# Mutating a nanobody against a Bdellovibrionales host attachment protein

Target, a host attachment protein from Bdellovibrionales: MEWFLVANQREAKIFVKSEGIERVRKIHSFENPLSHEKKSDLIRKKAGRGVKSIGKIASIGYSVTKRSDPQEQAAIQFAREISEMLSKELENDSFQSLTVFAEPDFLGKIRHEMSQTLLKRVTDWVPKDLLKTPQKELAQAILG

Starting nanobody, numbered sequentially along its chain: EVQLVESGGGLVQAGGSLRLSCVASGITSKSKFMAWYRQPPGNERDWVATINKVNISLADSVKGRFTVSRDNAKNTLYLQMNSLEPEDTATYYCWDLQSDIWGQGTLVTVSS

Co-folded model of the target and the binder:
């Protein structure tokens, strides 16, 4: 069974090919639980050890790196959750191969968070955010 | 071969509950990956829930209101629907991933 992951930092969906009238079928969908939080709220949750609160001095986030950026950390956590779920499904023999369609930056996060066992099952990496395309275009990209 | 038969649909008032059943027969695969879909009147079939040995996944629109379970001894998949809303009105189908077989569907109508 071949699975197709379609993702960005806000949401992810998993599809399979089908022989019936519907040629592409969704079998999983998830949203990033932190994708709806305001940037200021995320920064407050992470800024406890000498990092300045954004709410007081918006122009002085000078030490914020990708690793300390709350939106970046939320995306990394989401990529980790996706990768962990996929590893469980792989152990259950739910699929044998995986194709990944993801927004380019988020694709890098998914690849980084995957176990070596899971990485060996990825047969194609496509840096394209299909979640922002019409369903017909998404289906065509999966069908090839 | 594989056959899936849904039951338990009917008319219910908003806020009510229903439990749908899907009895599977002829399954010879070790796959435990099954799902519920629904088709609202005049619309396309939408994913509702997935269950297998390692994962239960629900569509965001039904989280907290629906649960999915399975009785392996009876080869029966269940969908427990609580706090039903008119937008839950649809024909509900069960589906088996490995066989790609659908049931005939069971109609759920939620009135306000």
């Amino acid at each position: 069974m071949e699975w197709f992951l379609v993702a960005n930092q806000r949401e992810a969906k998993i599809f399979v090919k089908s022989e019936g009238i519907e040629r592409v079928r969704k079998i999983h969908s998830f949203e990033n639980p932190l994708s709806h939080e305001k940037k200021s709220d995320l920064i407050r949750k992470k800024a406890g050890r000498g990092v300045k609160s954004i709410g007081k001095i918006a122009s002085i986030g000078y030490s914020v790196t990708k690793r300390s950026d709350p939106q970046e950390q939320a995306a990394i956590q989401f990529a980790r959750e996706i990768s962990e779920m996929l590893s469980k499904e792989l152990e259950n023999d739910s699929f044998q191969s995986l194709t990944v369609f993801a927004e380019p930056d988020f694709l890098g996060k998914i690849r980084h968070e995957m176990s070596q066992t899971l990485l060996k099952r990825v047969t194609d990496w496509v840096p394209k955010d299909l979640l922002k395309t019409p369903q017909k275009e998404l289906a065509q990209a999966i069908l090839g | 071969e594989v056959q899936l038969v849904e039951s338990g649909g009917g008319l219910v008032q908003a806020g009510g509950s229903l439990r749908l059943s899907c009895v599977a027969s002829g399954i010879t695969s070790k796959s435990k990956f099954m799902a519920w879909y629904r088709q609202p009147p005049g619309n396309e079939r939408d994913w509702v829930a997935t269950i297998n040995k390692v994962n239960i996944s629900l569509a965001d629109s039904v989280k907290g209101r629906f649960t999915v379970s399975r009785d392996n001894a009876k080869n029966t998949l269940y969908l427990q629907m609580n706090s039903l809303e008119p937008e839950d009105t649809a024909t509900y189908y069960c589906w088996d991933l490995q066989s790609d077989i659908w049931g005939q569907g069971t109609l759920v109508t939620v009135s306000s």

All structures and outcomes described here were predicted by computation, and none was measured in an experiment.

## 1. W95E and L97E

Both mutations placed glutamate in the binder's CDR3, where W95 had rested against target R25 and I27, and L97 against target M1 and V16.

The modelled interaction became far weaker, and the starting design remained the template. No reliable binding pose emerged. Glutamate could in principle pair with R25, but replacing two hydrophobic side chains with charges probably cost too much nonpolar contact.

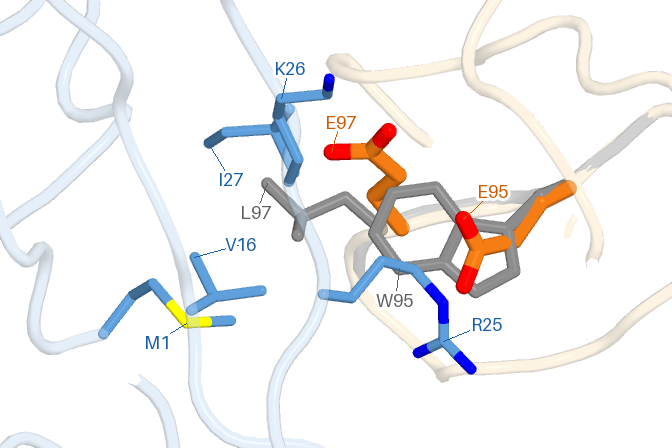
W95E and L97E overlaid on the earlier pose near target M1, V16, R25 and I27, with old side chains in gray, new ones in orange and target residues in blue. The close-ups each come from a single predicted structure, whose polar contacts are dashed; the text goes by what most predictions agree on, which may be fewer bonds.

## 2. S57I and D100Q

In CDR2, binder S57 had only grazed target H28, S29 and F30. In CDR3, D100 had hydrogen-bonded to target S18 and the backbone of E19.

This variant was dropped, with a much weaker modelled interaction. It could not be placed confidently on the target. Branched isoleucine may have been too bulky at position 57, or the loss of the charge at 100 may have mattered.

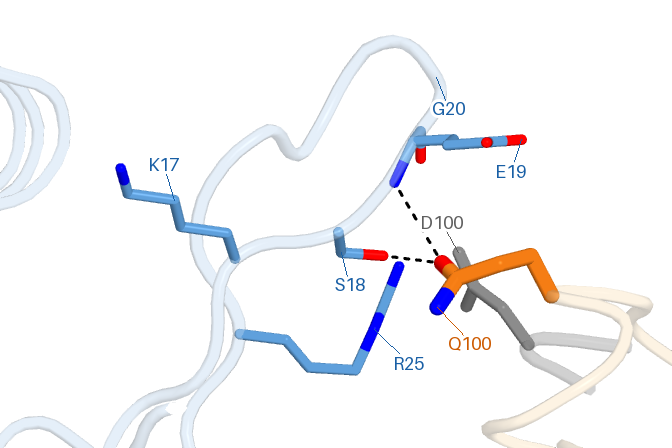
D100Q beside target S18, E19 and R25.

## 3. L58Y and Q98H

Binder L58, in CDR2, had lightly brushed target S29, while Q98, in CDR3, had made no lasting contact.

The modelled interaction grew stronger, and this variant became the template. Y58 still only brushed S29, but H98 now lay against target S94. Elsewhere, binder D100 lost its hydrogen bond to target S18. The histidine ring may have usefully extended the interface, although a contribution from Y58 could not be excluded.

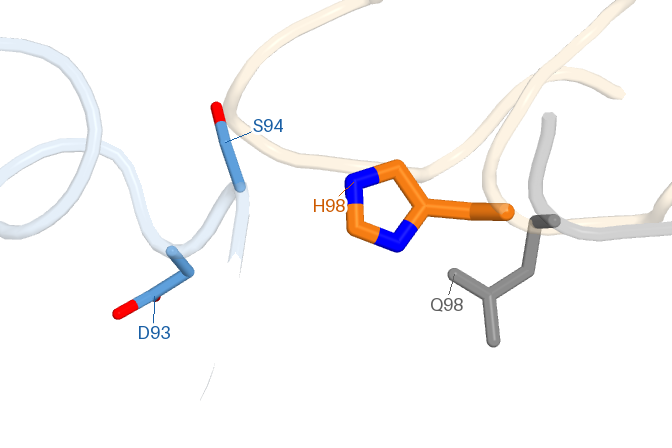
Q98H beside target D93 and S94.

## 4. V54L and L97I

Each mutation exchanged one aliphatic side chain for another. Binder V54, in CDR2, had packed against target K88 and E89 on a helix, and L97 against target M1.

A large weakening of the modelled interaction followed, so the template stayed. L54 barely reached target K88 and N92, while I97 touched M1 and I27. Binder K53 gained contact with target N92, but binder S31, F33 and H98 lost theirs with target N92, H28 and S94, respectively. Like charges also drew close: binder E44 to target E22, and binder R45 to target R25. The altered shapes probably disturbed how the nanobody sat.

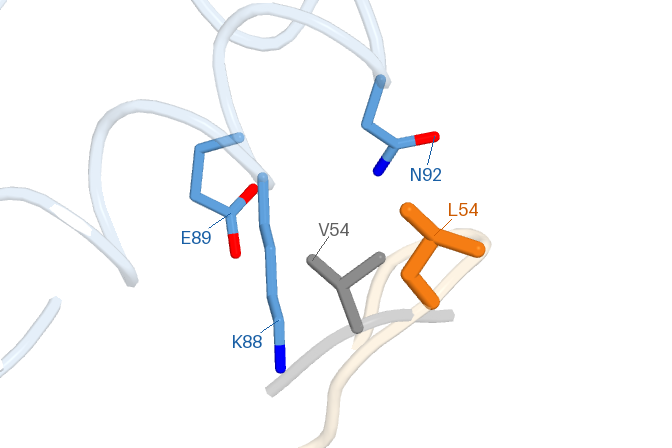
V54L beside target K88, E89 and N92.

## 5. F33Y and N55D

Binder F33, in CDR1, had nestled against target W3, I27 and H28. N55, in CDR2, had made glancing contact with target H28, M85 and E89.

The variant was set aside because its modelled interaction was far weaker. There was no dependable pose to inspect. Tyrosine's hydroxyl may not have fitted the largely nonpolar site, and aspartate at 55 may have been repelled by target E89.

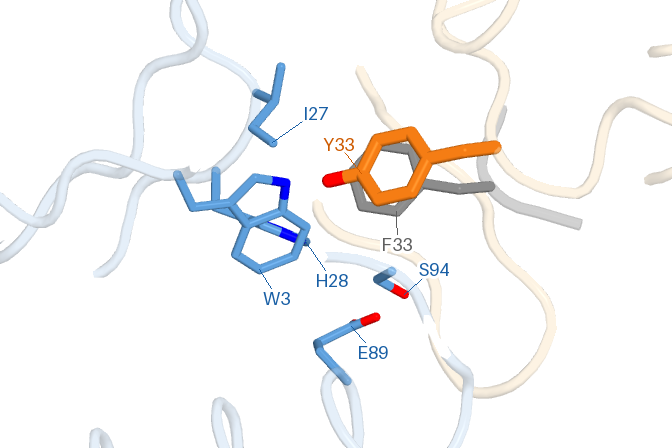
F33Y among target W3, I27, H28 and E89.

## 6. F33R and T50S

Arginine replaced the binder's F33 ring at target W3, I27 and H28. Serine replaced T50 in CDR2, which had hydrogen-bonded to the backbone of target I27 and packed against H28.

Again the modelled interaction weakened sharply, leaving the template unchanged. The prediction did not settle on a pose. Arginine was probably a poor substitute for a hydrophobic ring, and serine kept threonine's hydroxyl but lacked its methyl group for packing.

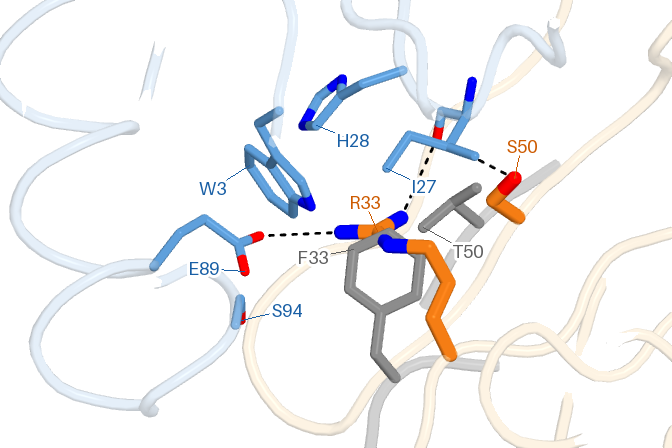
F33R and T50S near target W3, I27 and H28.

## 7. T50Q and N52D

These mutations changed two hydrogen-bonding residues in CDR2. Binder T50 had bonded to the backbone of target I27, and N52 to target E89.

The pair gave a far weaker modelled interaction and was discarded. No convincing pose was found. Asparagine can donate a hydrogen bond to glutamate, whereas aspartate normally cannot and carries the same charge. Glutamine may also have been too long to reproduce threonine's backbone bond.

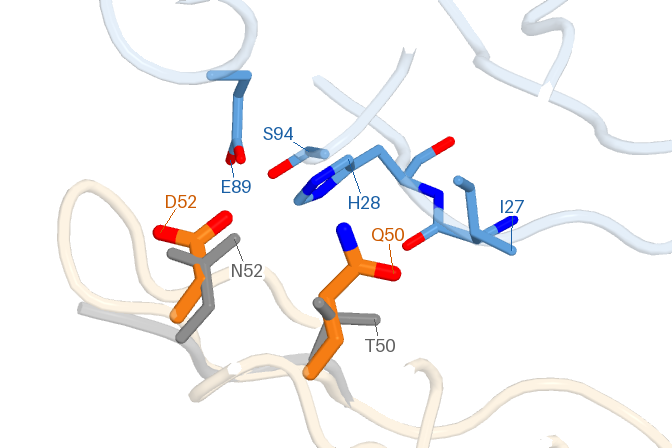
T50Q and N52D overlaid on the earlier pose near target I27, H28 and E89.

## 8. N55Q and I56T

Binder N55 had only skimmed target H28, M85 and E89, and its CDR2 neighbour I56 had no steady contact.

With a stronger modelled interaction, this variant took over as the template. Q55 packed against target H28, while T56 stayed out of contact. Binder Y37, in the framework, gained a hydrogen bond to target R25. Binder F33 and N52 gained packing with target E89, although V54 lost it and T50 lost its packing with target H28. Glutamine's extra methylene plausibly improved its reach, but T56 could have helped indirectly.

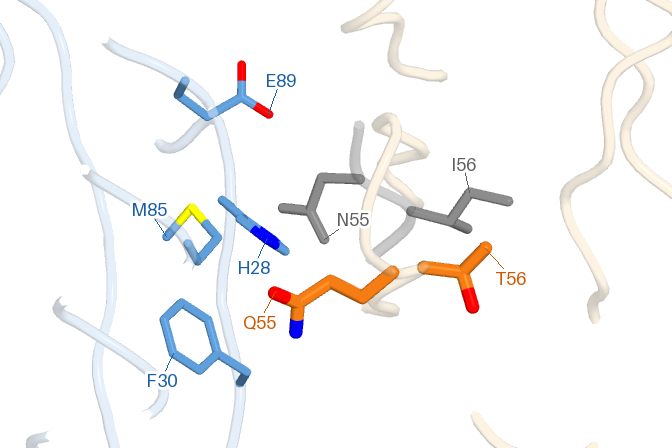
N55Q and I56T near target H28, F30, M85 and E89.

## 9. K32P and S57G

Binder K32, in CDR1, had no persistent target contact. S57 had formed a hydrogen bond to target H28 in this template.

The modelled interaction strengthened, and both mutations were carried into the new template. P32 made no steady contact, and G57 only grazed target H28 and S29. Binder T50 regained its packing with target H28 and Q55 reached target F30, while N52 lost its packing with target E89. Glycine may have given its neighbours room to settle, and proline may have steadied CDR1.

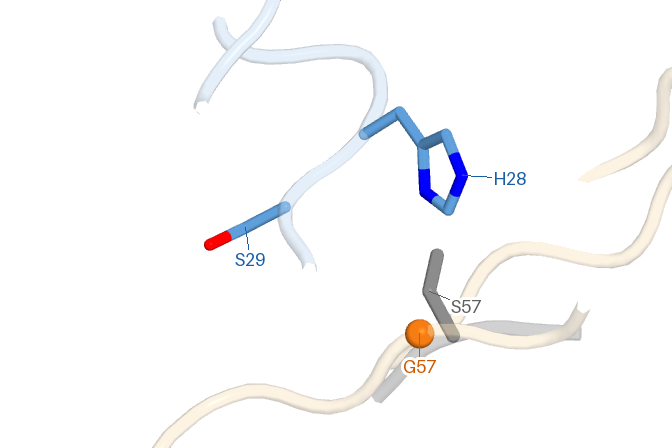
S57G beside target H28 and S29.

## 10. S31D and G57H

Binder S31, in CDR1, had lain against target N92, while G57 had just skirted target H28 and S29.

The template was retained, as the modelled interaction was much weaker. D31 hardly touched N92, and the pose shifted. H57 hydrogen-bonded to target H28 and E89 and packed against M85, and binder D46 formed a salt bridge with target K26. However, binder F33 lost target H28 and E89, and Y37 lost its hydrogen bond to target R25. A ring at 57 probably made its contacts by displacing more valuable ones.

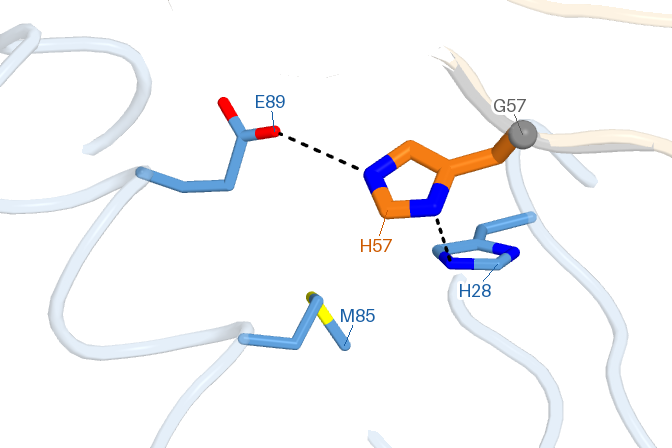
G57H near target H28, M85 and E89, with the old binder overlaid on the new pose.

## 11. S31K and L97F

Lysine replaced binder S31 beside target N92. Phenylalanine replaced L97, which in this template had packed against target M1, W3 and S94.

These mutations greatly weakened the modelled interaction and were not kept. K31 formed a salt bridge with target D93 and a hydrogen bond to the backbone of E91, but F97 retained only M1. Binder F33 again lost target H28 and E89, and Y37 its bond to target R25. The rigid ring may have fitted less well than leucine, or lysine may have pulled the binder out of position.

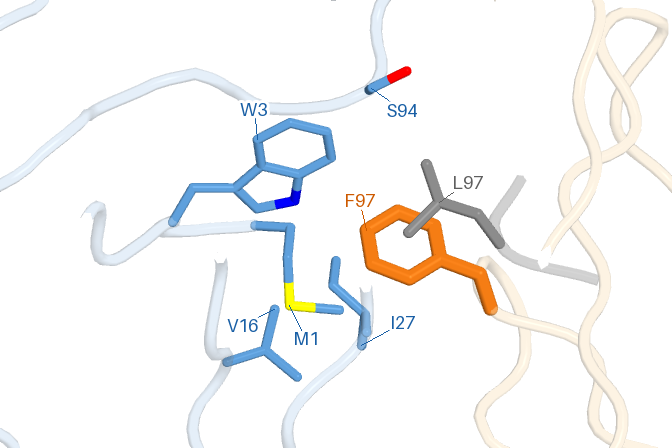
L97F near target M1, W3 and S94.

## 12. S31K and F33L

Both mutations fell in CDR1. Binder S31 had contacted target N92, and F33 had spanned target W3, I27, H28 and E89.

The modelled interaction came out far weaker, and the template stood. K31 again paired with target D93, but L33 reached only W3. Leucine was hydrophobic yet apparently could not cover the same surface as the flat ring, and the salt bridge did not rescue the variant.

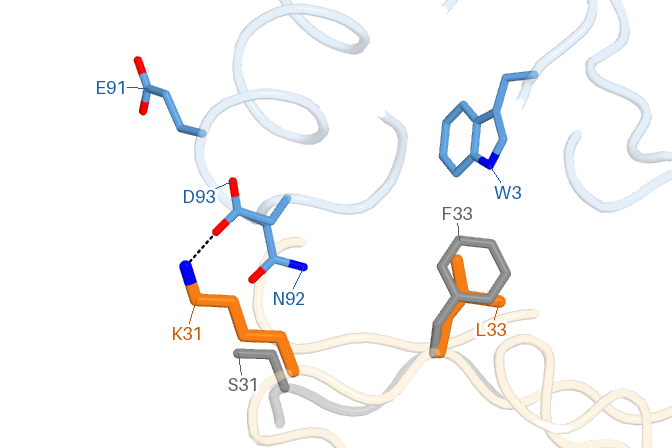
S31K and F33L near target W3, N92 and D93, with the old binder overlaid on the new pose.

## 13. S31E and F33N

Glutamate took the place of binder S31 at target N92, and asparagine that of F33 at target W3, I27, H28 and E89.

Here too the modelled interaction was much weaker, and neither mutation was kept. E31 held on to N92, but N33 scarcely touched target W3 and S94. Binder Y37 lost its hydrogen bond to target R25, and Q55 its bond to target H28 and its contact with F30. A small polar residue probably left the ring's site underfilled, loosening nearby contacts.

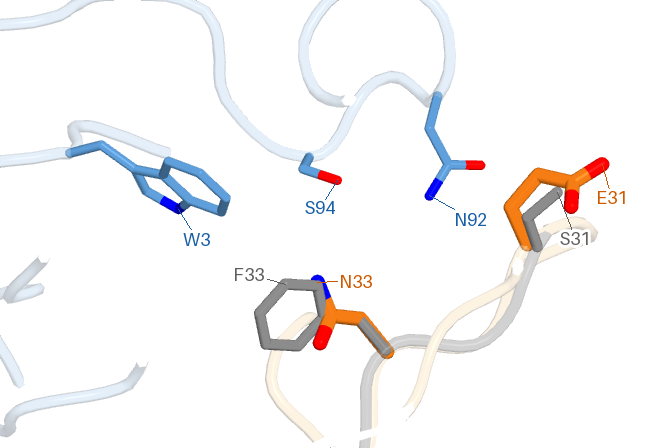
S31E and F33N near target W3, N92 and S94, with the old binder overlaid on the new pose.

## 14. S31Q and G57Y

Two small binder residues were enlarged: S31, which had touched target N92, and G57, which had brushed target H28 and S29.

The variant lost a great deal of modelled interaction strength and did not replace the template. Q31 barely met N92, while Y57 packed against target H28 and E89 and hydrogen-bonded to E89. As with histidine at 57, the pose shifted, binder F33 lost target H28 and E89, and Y37 lost its bond to target R25. The repetition suggested that position 57 had little room for bulk.

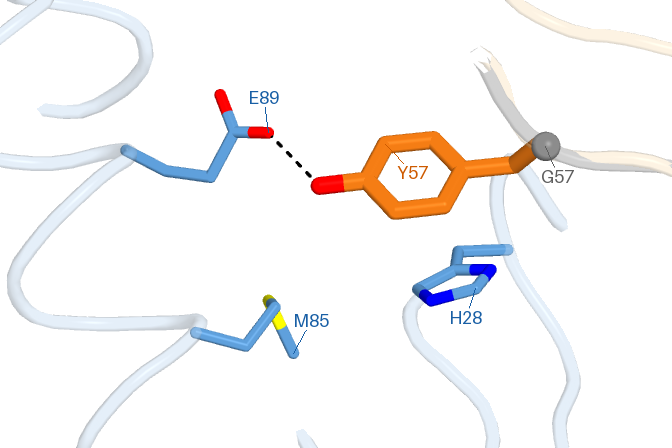
G57Y near target H28, M85 and E89, with the old binder overlaid on the new pose.

## 15. Q55N and L97M

Binder Q55 had hydrogen-bonded to target H28 and packed against H28 and F30. L97 had contacted target M1, W3 and S94.

The modelled interaction was weaker, though by less than in the other discarded variants, and the template remained. M97 preserved all of leucine's partners. N55 hydrogen-bonded to target H28 and E89 but no longer packed against H28 or F30. Binder V54 gained target E89 and N92, while F33 lost target H28 and E89, and Y37 its bond to target R25. This was consistent with glutamine's length being useful, although methionine may have shared responsibility.

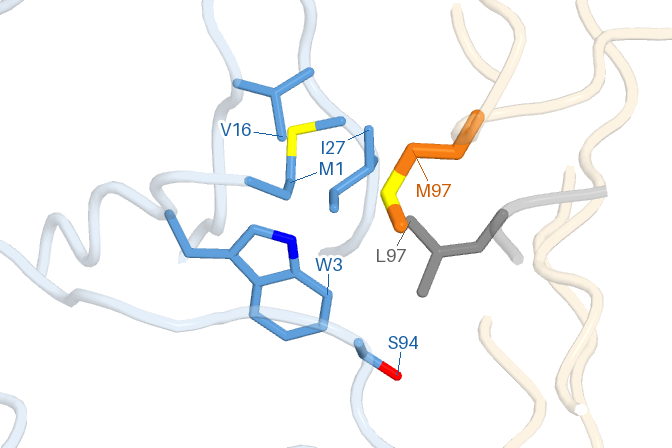
L97M near target M1, W3 and S94.

## The best design

Variant 9 was the best overall, carrying K32P, N55Q, I56T, S57G, L58Y and Q98H. Its interface was confidently predicted, and its modelled interaction was far stronger than that of the starting design.

Final sequence: EVQLVESGGGLVQAGGSLRLSCVASGITSKSPFMAWYRQPPGNERDWVATINKVQTGYADSVKGRFTVSRDNAKNTLYLQMNSLEPEDTATYYCWDLHSDIWGQGTLVTVSS

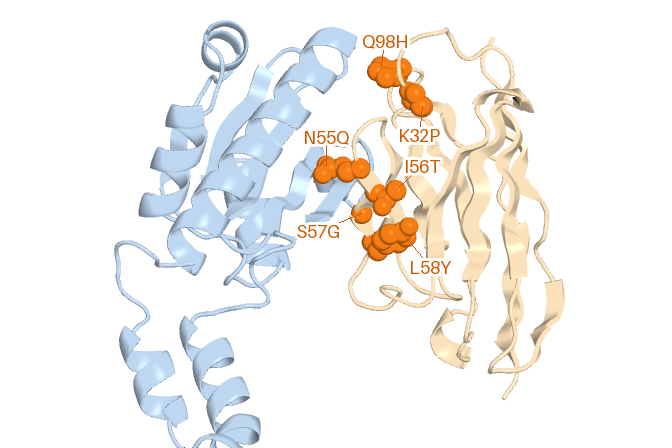
The whole final complex, with the target in pale blue, the binder in pale orange and side chains that differ from the start as orange spheres.

## What this target wants from a binder

Mutations always came in pairs, so preferences at single positions were inferred. The predictions favored a binder that gripped the target strand from R25 to S29. Binder Y37, W47 and T50 hydrogen-bonded to its backbone, W95 and W102 packed against target R25, and D100 formed a salt bridge with that arginine. Beside the strand, they favored phenylalanine at binder position 33, spanning target W3, I27, H28 and E89, and leucine at 97, against target M1, W3 and S94.

In the binder's CDR2, the favored pattern was threonine at 50, a neutral hydrogen-bond donor at 52 for target E89, valine at 54 against the helix, glutamine at 55 reaching target H28 and F30, and a very small residue at 57. At the edge, serine at binder 31 touched target N92, and histidine at 98 hydrogen-bonded to target S94 and the backbone of N92.

The predictions disfavored variants that replaced binder F33 or L97, enlarged positions 31 or 57, or put acidic residues at 52, 55 or the hydrophobic CDR3 positions. New salt bridges and hydrogen bonds did not compensate when the contacts of binder F33 and Y37 were lost.